Scientist: A protein surface that mixes charged, polar and oily groups poses a chemical problem: a binder must make up for the water it displaces from each. Here the target is a CAP-Gly domain-containing protein from Protostomia, and the binder is a nanobody.

Target: MSGQGSKAGTLKYRGTTEFAPGDWCGVELDEPVGKNDGSVEGVRYFKCEPKFGLFAPAHKLSKSPSSRRPSTMSDPPAAWICP

Starting nanobody: QVQLQESGGGLVQAGGSLRLSCAASGSPVSRYTNGWYRQAPGKQRELVAVISGTNTKYADSVKGRFTISRDNAKNTVYLQMDSLRPEDTAVYYCNADSQVDNGPDYWGQGTQVTVSS

Computed backbone of the complex, before any changes:
């Protein structure tokens, strides 16, 4: 997933999966440009509306360059950029 | 490879109902995010309904009138269309999209739905 800019969202899952080997991150995207609803082939990793869920290898995920510094009062969920 | 074939389209009067079917072969539909799209003359293809896992999402223009479902035993995705309006006239396409980042997506050839007033 590249070319048109990064896909931003909130990290909802980190770990192994049943659909592929390796370490994976599951992200709930801010826009409906993903692939799933937080589940893949009947296995649930997190929950979101359809087309908002996306899985990427964990080494390809990065925090948004414009991520806010943690605040002391109301930290939002960390923003993540998929490649 | 997945092959998708739509059926159930046709001519129907406004206020009527149709059920579209999307029969799949080559792989179980449950491995995909399944959707129905439509393209009216002179317009771009638009998402109508999608089902992923157990969750569904609908375009605002069809909420409360259309229902997506699937039957894994028959390997078929359905679109129940109720309270049809002339603006629902379009070619309807079913879609099976990979649930992971690098997978392929598949499309049927489409079925015409024409709603007369």
């Amino acid at each position: 997933m590249s070319g048109q800019g990064s896909k931003a969202g909130t990290l909802k899952y980190r770990g192994t999966t049943e659909f592929a080997p390796g370490d994976w991150c599951g992200v709930e995207l801010d826009e409906p440009v993903g692939k799933n609803d937080g589940s893949v082939e009947g296995v649930r990793y997190f929950k979101c509306e359809p087309k908002f869920g996306l899985f990427a290898p964990a080494h390809k995920l990065s925090k948004s360059p414009s991520s806010r510094r943690p605040s002391t009062m109301s930290d939002p969920p960390a923003a993540w950029i998929c490649p | 490879q997945v092959q998708l074939q739509e059926s159930g389209g046709g001519l129907v009067q406004a206020g009527g109902s149709l059920r579209l079917s999307c029969a799949a072969s080559g792989s179980p539909v449950s491995r995909y995010t399944n959707g129905w799209y439509r393209q009216a003359p002179g317009k771009q293809r638009e998402l109508v309904a999608v089902i992923s896992g157990t969750n569904t999402k609908y375009a605002d223009s069809v909420k409360g009138r259309f229902t997506i479902s699937r039957d894994n035993a028959k390997n078929t995705v359905y679109l129940q269309m109720d309270s049809l309006r002339p603006e629902d006239t379009a070619v309807y396409y079913c879609n099976a999209d990979s649930q992971v980042d690098n997978g392929p997506d598949y499309w049927g050839q489409g079925t015409q739905v024409t709603v007369s007033s």

Colleague: All structures and outcomes here are predictions, untested by experiment. Numbering runs sequentially along each chain, without an antibody scheme.

Scientist: Could T to N at position 33, in the binder's CDR1 loop, cost it some grip?

Colleague: Yes, the predicted grip loosens. Neither version has a reliable placement on the target, so contacts cannot say why. T33 stays.

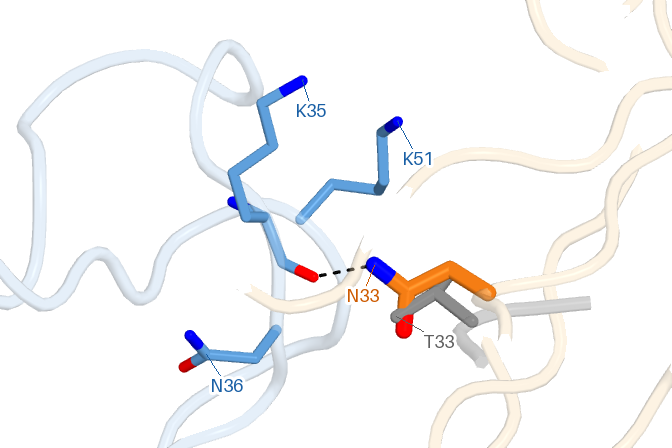
T to N at position 33, with the old side chain gray, the new one orange, and target K35, N36 and K51 blue. Here and below, any dashes link polar atoms that lie close in one sampled model; the discussion ignores those that don't recur across predictions.

Scientist: Does T to I at position 33, with N to R at position 55 in CDR2, retain, exceed or fall short of the starting binding?

Colleague: It falls short in the prediction. Adding an oily branch and a positive charge leaves the placement uncertain, and both are dropped.

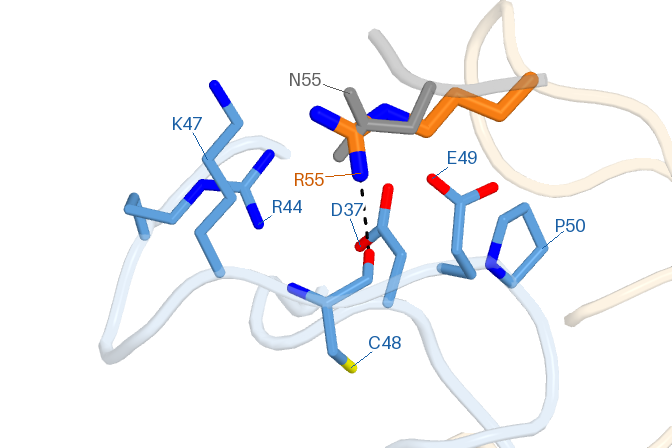
N to R at position 55, near target D37, R44 and P50.

Scientist: With G to I at position 53 in CDR2 and S to F at position 98 in CDR3, is the binder less sticky?

Colleague: Yes, it is expected to be less sticky. Both add hydrophobic bulk, but there is still no dependable interface to interpret.

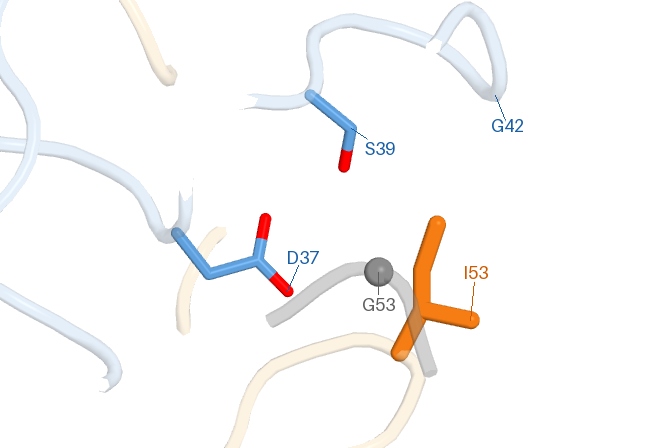
G to I at position 53, near target D37, S39 and G42.

Scientist: I wonder whether S to A at position 98 and G to V at position 103, both in CDR3, make a weaker binder.

Colleague: Yes, weaker as modelled. One removes a hydroxyl and the other restricts the backbone, with the binding geometry still unresolved. The start remains the best design so far.

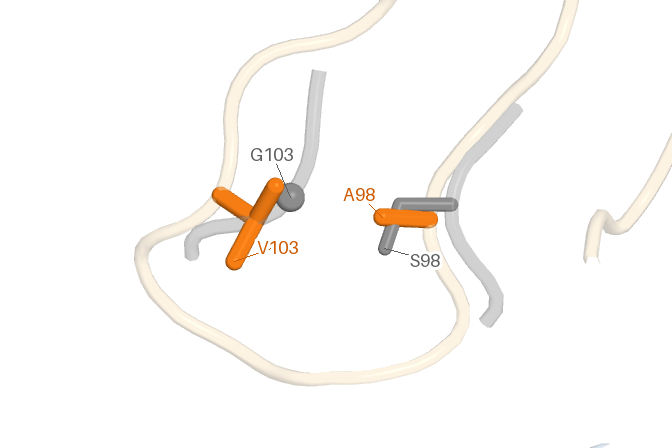
S to A at position 98 and G to V at position 103, with no target residue close enough to draw.

Scientist: Could D to L at position 101, in CDR3, loosen the grip?

Colleague: No, the computed grip tightens. The nanobody now takes a defined position, with its L101 against target L54 and A56. That nonpolar patch probably suits leucine better than aspartate, whose charge is costly to bury. This becomes the best design so far.

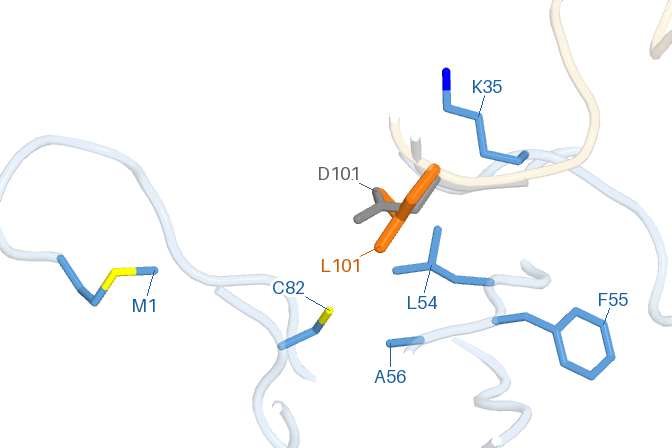
D to L at position 101, near target K35, L54 and A56.

Scientist: Does Q to I at position 99, in CDR3, match that design's binding?

Colleague: It is predicted to fall far short. Binder Q99 rests against target N36 and V40, and hydrogen-bonds to N36 through backbone and to the backbone of E41. Isoleucine lacks the side-chain amide, which may explain why the placement becomes unreliable. Q99 stays.

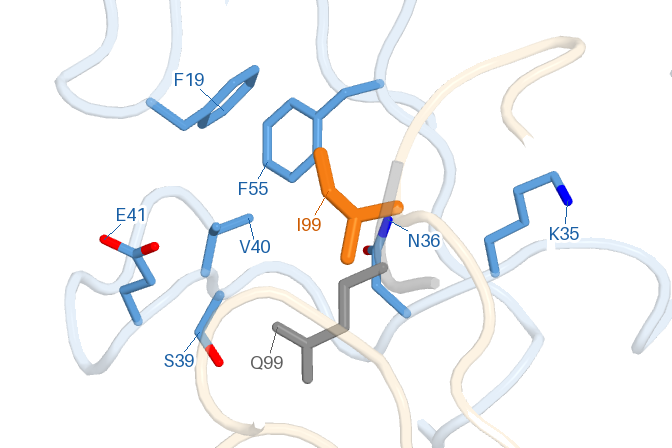
Q to I at position 99, near target N36, V40 and E41.

Scientist: With N to Y at position 55 and L to S at position 101, does stickiness drop?

Colleague: Yes, modelled stickiness drops sharply. Binder N55 hydrogen-bonds to target D37 and lies against P50. This round puts a ring there while removing the leucine that meets target L54 and A56. No clear placement survives, and either change could be responsible.

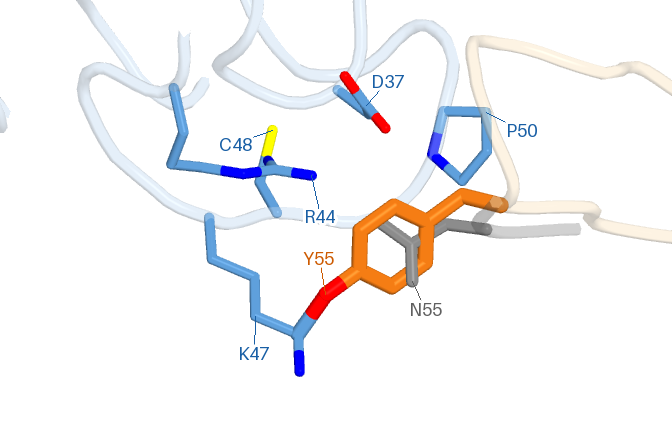
N to Y at position 55, near target D37 and P50.

Scientist: Does Q to R at position 99 make a weaker binder?

Colleague: Yes, far weaker by prediction, with no trustworthy placement. Arginine can donate hydrogen bonds, but is longer and charged. The spot beside target N36, V40 and E41 seems to favor glutamine's size and neutral amide.

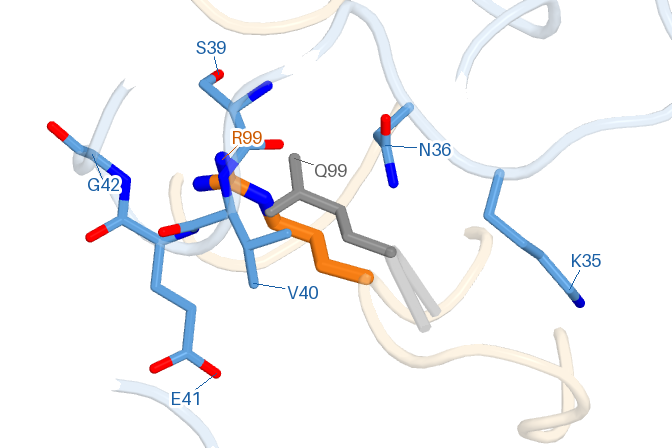
Q to R at position 99, overlaid on the earlier design's pose, near target N36, V40 and E41.

Scientist: Could V to Y at position 50 and N to Y at position 55, both in CDR2, cost some grip?

Colleague: Yes, the expected grip loosens greatly, and the placement becomes uncertain. Binder V50 nestles against target P50 and K51, and binder N55 also meets that proline. Two rings may crowd this area, though their effects are not separated.

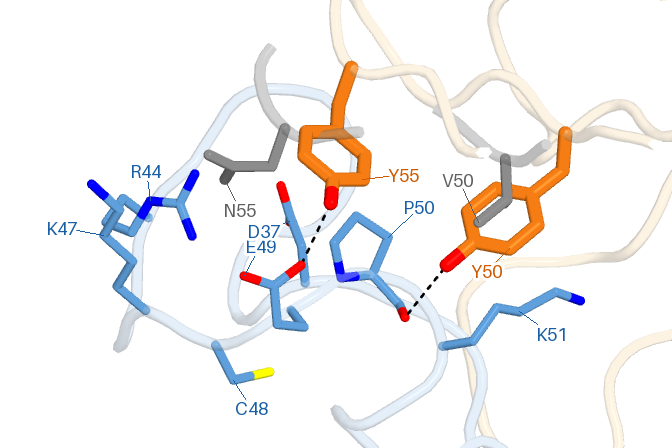
V to Y at position 50 and N to Y at position 55, near target D37, P50 and K51.

Scientist: How does N to F at position 55, with L to Y at position 101, compare with the best design so far?

Colleague: Its computed binding falls far short, with no settled geometry. Phenylalanine cannot reproduce asparagine's hydrogen bond to target D37, and tyrosine may fit target L54 and A56 poorly. Neither is kept.

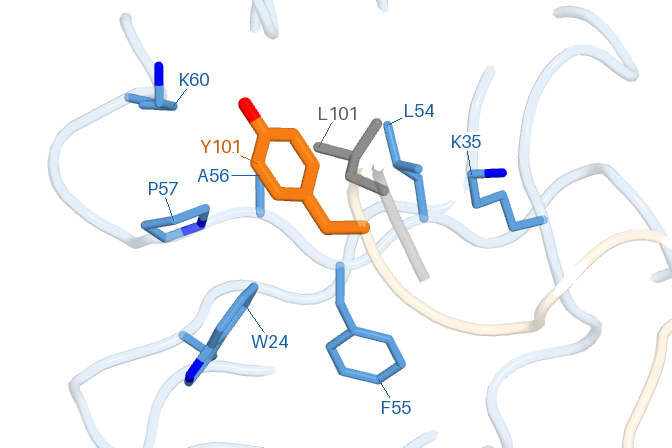
L to Y at position 101, near target W24, L54 and A56.

Scientist: With G to R at position 103, does the binder become less sticky?

Colleague: Yes, less sticky in the model. Glycine only grazes target K35, whereas arginine hydrogen-bonds to the target's F19 backbone and forms a salt bridge with E41. Binder L101 and D105 gain contacts with target K35, while binder S52 loses its hydrogen bond to the target's D37 backbone. These contacts do not readily explain the decline. G103 stays.

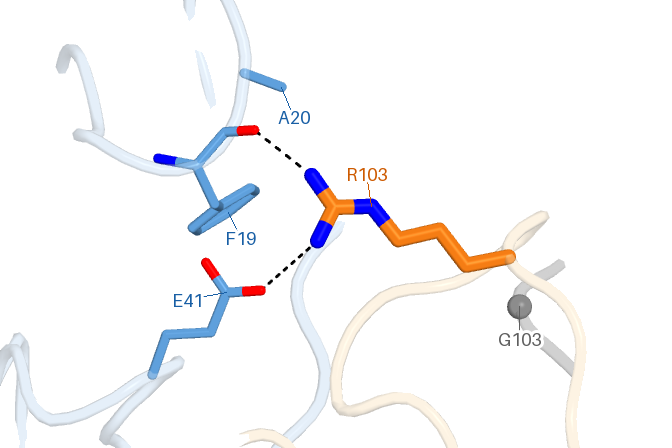
G to R at position 103, near target F19, A20 and E41.

Scientist: I wonder whether S to A at position 52 and N to G at position 55, in CDR2, weaken binding.

Colleague: It is predicted to be stronger, in fact. Alanine keeps serine's packing against target D37 and P50, while glycine only brushes them. Both positions give up hydrogen bonds to D37, so the contacts leave the gain unexplained. Perhaps smaller residues let the loop settle more comfortably. Both changes carry forward.

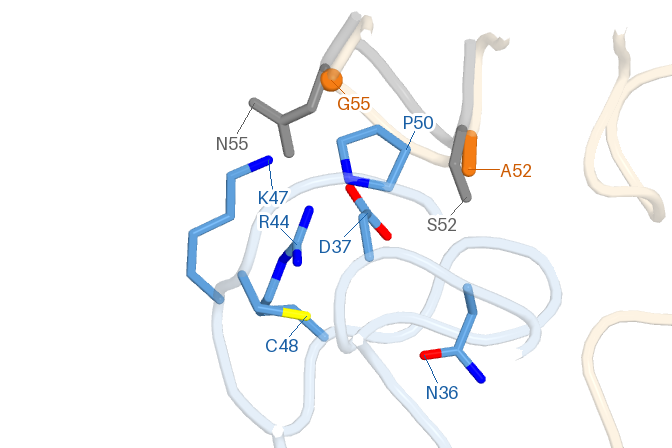
S to A at position 52 and N to G at position 55, near target N36, D37 and P50.

Scientist: Could A to V at position 52, with V to M at position 100 in CDR3, loosen the grip?

Colleague: Yes, the modelled grip loosens greatly. Binder V52 adds contact with target N36, and binder M100 reaches target W24 as well as F19 and V40. But binder V50 leaves target P50, and binder T54 loses hydrogen bonds to target D37 and R44. The extra bulk may displace CDR2, and both changes are dropped.

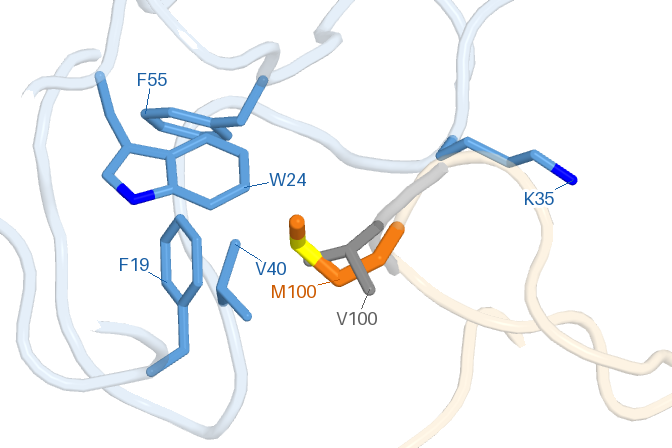
V to M at position 100, near target F19, W24 and V40.

Scientist: Does A to S at position 52, with L to D at position 101, retain the binding of the best design so far?

Colleague: It falls far short, as computed. Serine still meets target D37 and P50 and adds N36, but aspartate abandons target L54 and A56 and merely skims K35. Given the earlier round that changes position 101 alone, losing leucine is the likelier cause.

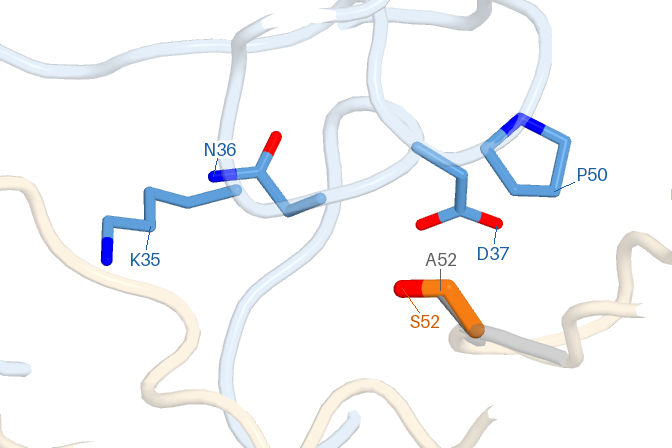
A to S at position 52, near target N36, D37 and P50.

Scientist: With T to D at position 54 and K to R at position 57, in CDR2, is the binder less sticky?

Colleague: No, it is predicted to be stickier. Binder D54 keeps the backbone hydrogen bond to target D37 and replaces threonine's hydrogen bond to target R44 with salt bridges to R44 and K47. These plausibly offset the like charge of nearby D37. Binder R57 keeps lysine's packing against target P50 and F52, reaches P32, and hydrogen-bonds to the P50 backbone. Both carry forward, their contributions unseparated.

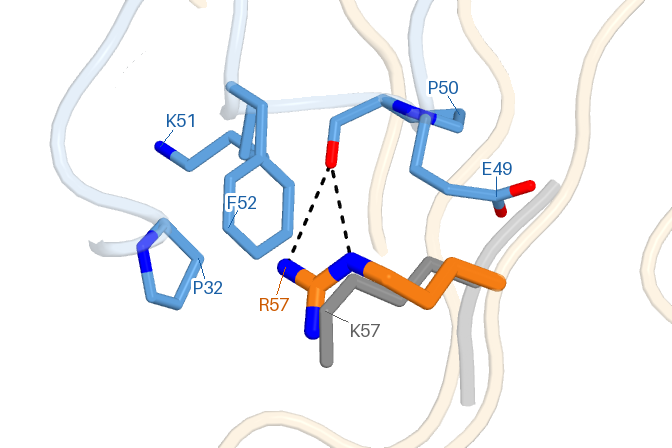
K to R at position 57, near target P32, P50 and F52.

Scientist: Do T to Y at position 33 and Q to W at position 99 make a weaker binder?

Colleague: Yes, much weaker in the prediction. Binder T33 hydrogen-bonds to the target's K35 backbone and leans on K51, while binder Q99 engages target N36, V40 and E41. With the large rings the placement becomes doubtful, suggesting that one or both disrupt these close polar fits. Neither stays.

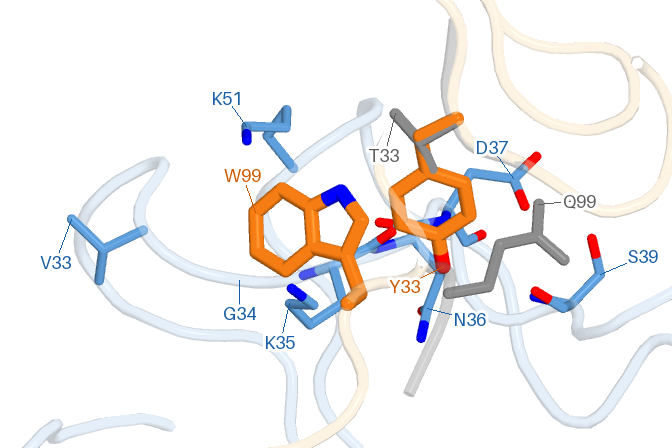
T to Y at position 33 and Q to W at position 99, overlaid on the earlier design's pose, near target K35, N36 and K51.

Scientist: Which design is best overall?

Colleague: The one carrying A52, D54, G55, R57 and L101. Its predicted binding is far better than the start's, and its interface is confidently modelled.

Final nanobody: QVQLQESGGGLVQAGGSLRLSCAASGSPVSRYTNGWYRQAPGKQRELVAVIAGDGTRYADSVKGRFTISRDNAKNTVYLQMDSLRPEDTAVYYCNADSQVLNGPDYWGQGTQVTVSS

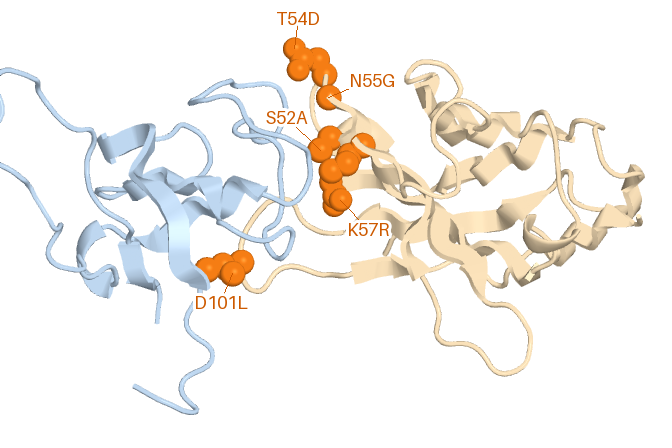
The final complex, with the target pale blue, the binder pale orange, and side chains differing from the start as orange spheres.

Scientist: What does this target want from a binder?

Colleague: In CDR3, the predictions favor leucine at 101 against target L54, and glutamine at 99 bonding to the target's backbone. In CDR2, they favor small residues together at 52 and 55, and aspartate at 54 facing target R44 and K47, paired with arginine at 57 beside target P50.

Compact side chains support these: binder T33 and V50 meet target K51, and binder V100 covers target F19 and V40. Binder R31 pairs with target E41, and binder D97 with target K35 and K51, though no round varies them.

The predictions disfavor aspartate at 101, isoleucine or arginine at 99, arginine at 103, and the bulkier combinations tried at 33, 50, 52, 55 and 100. Overall fit appears to matter more than extra contacts.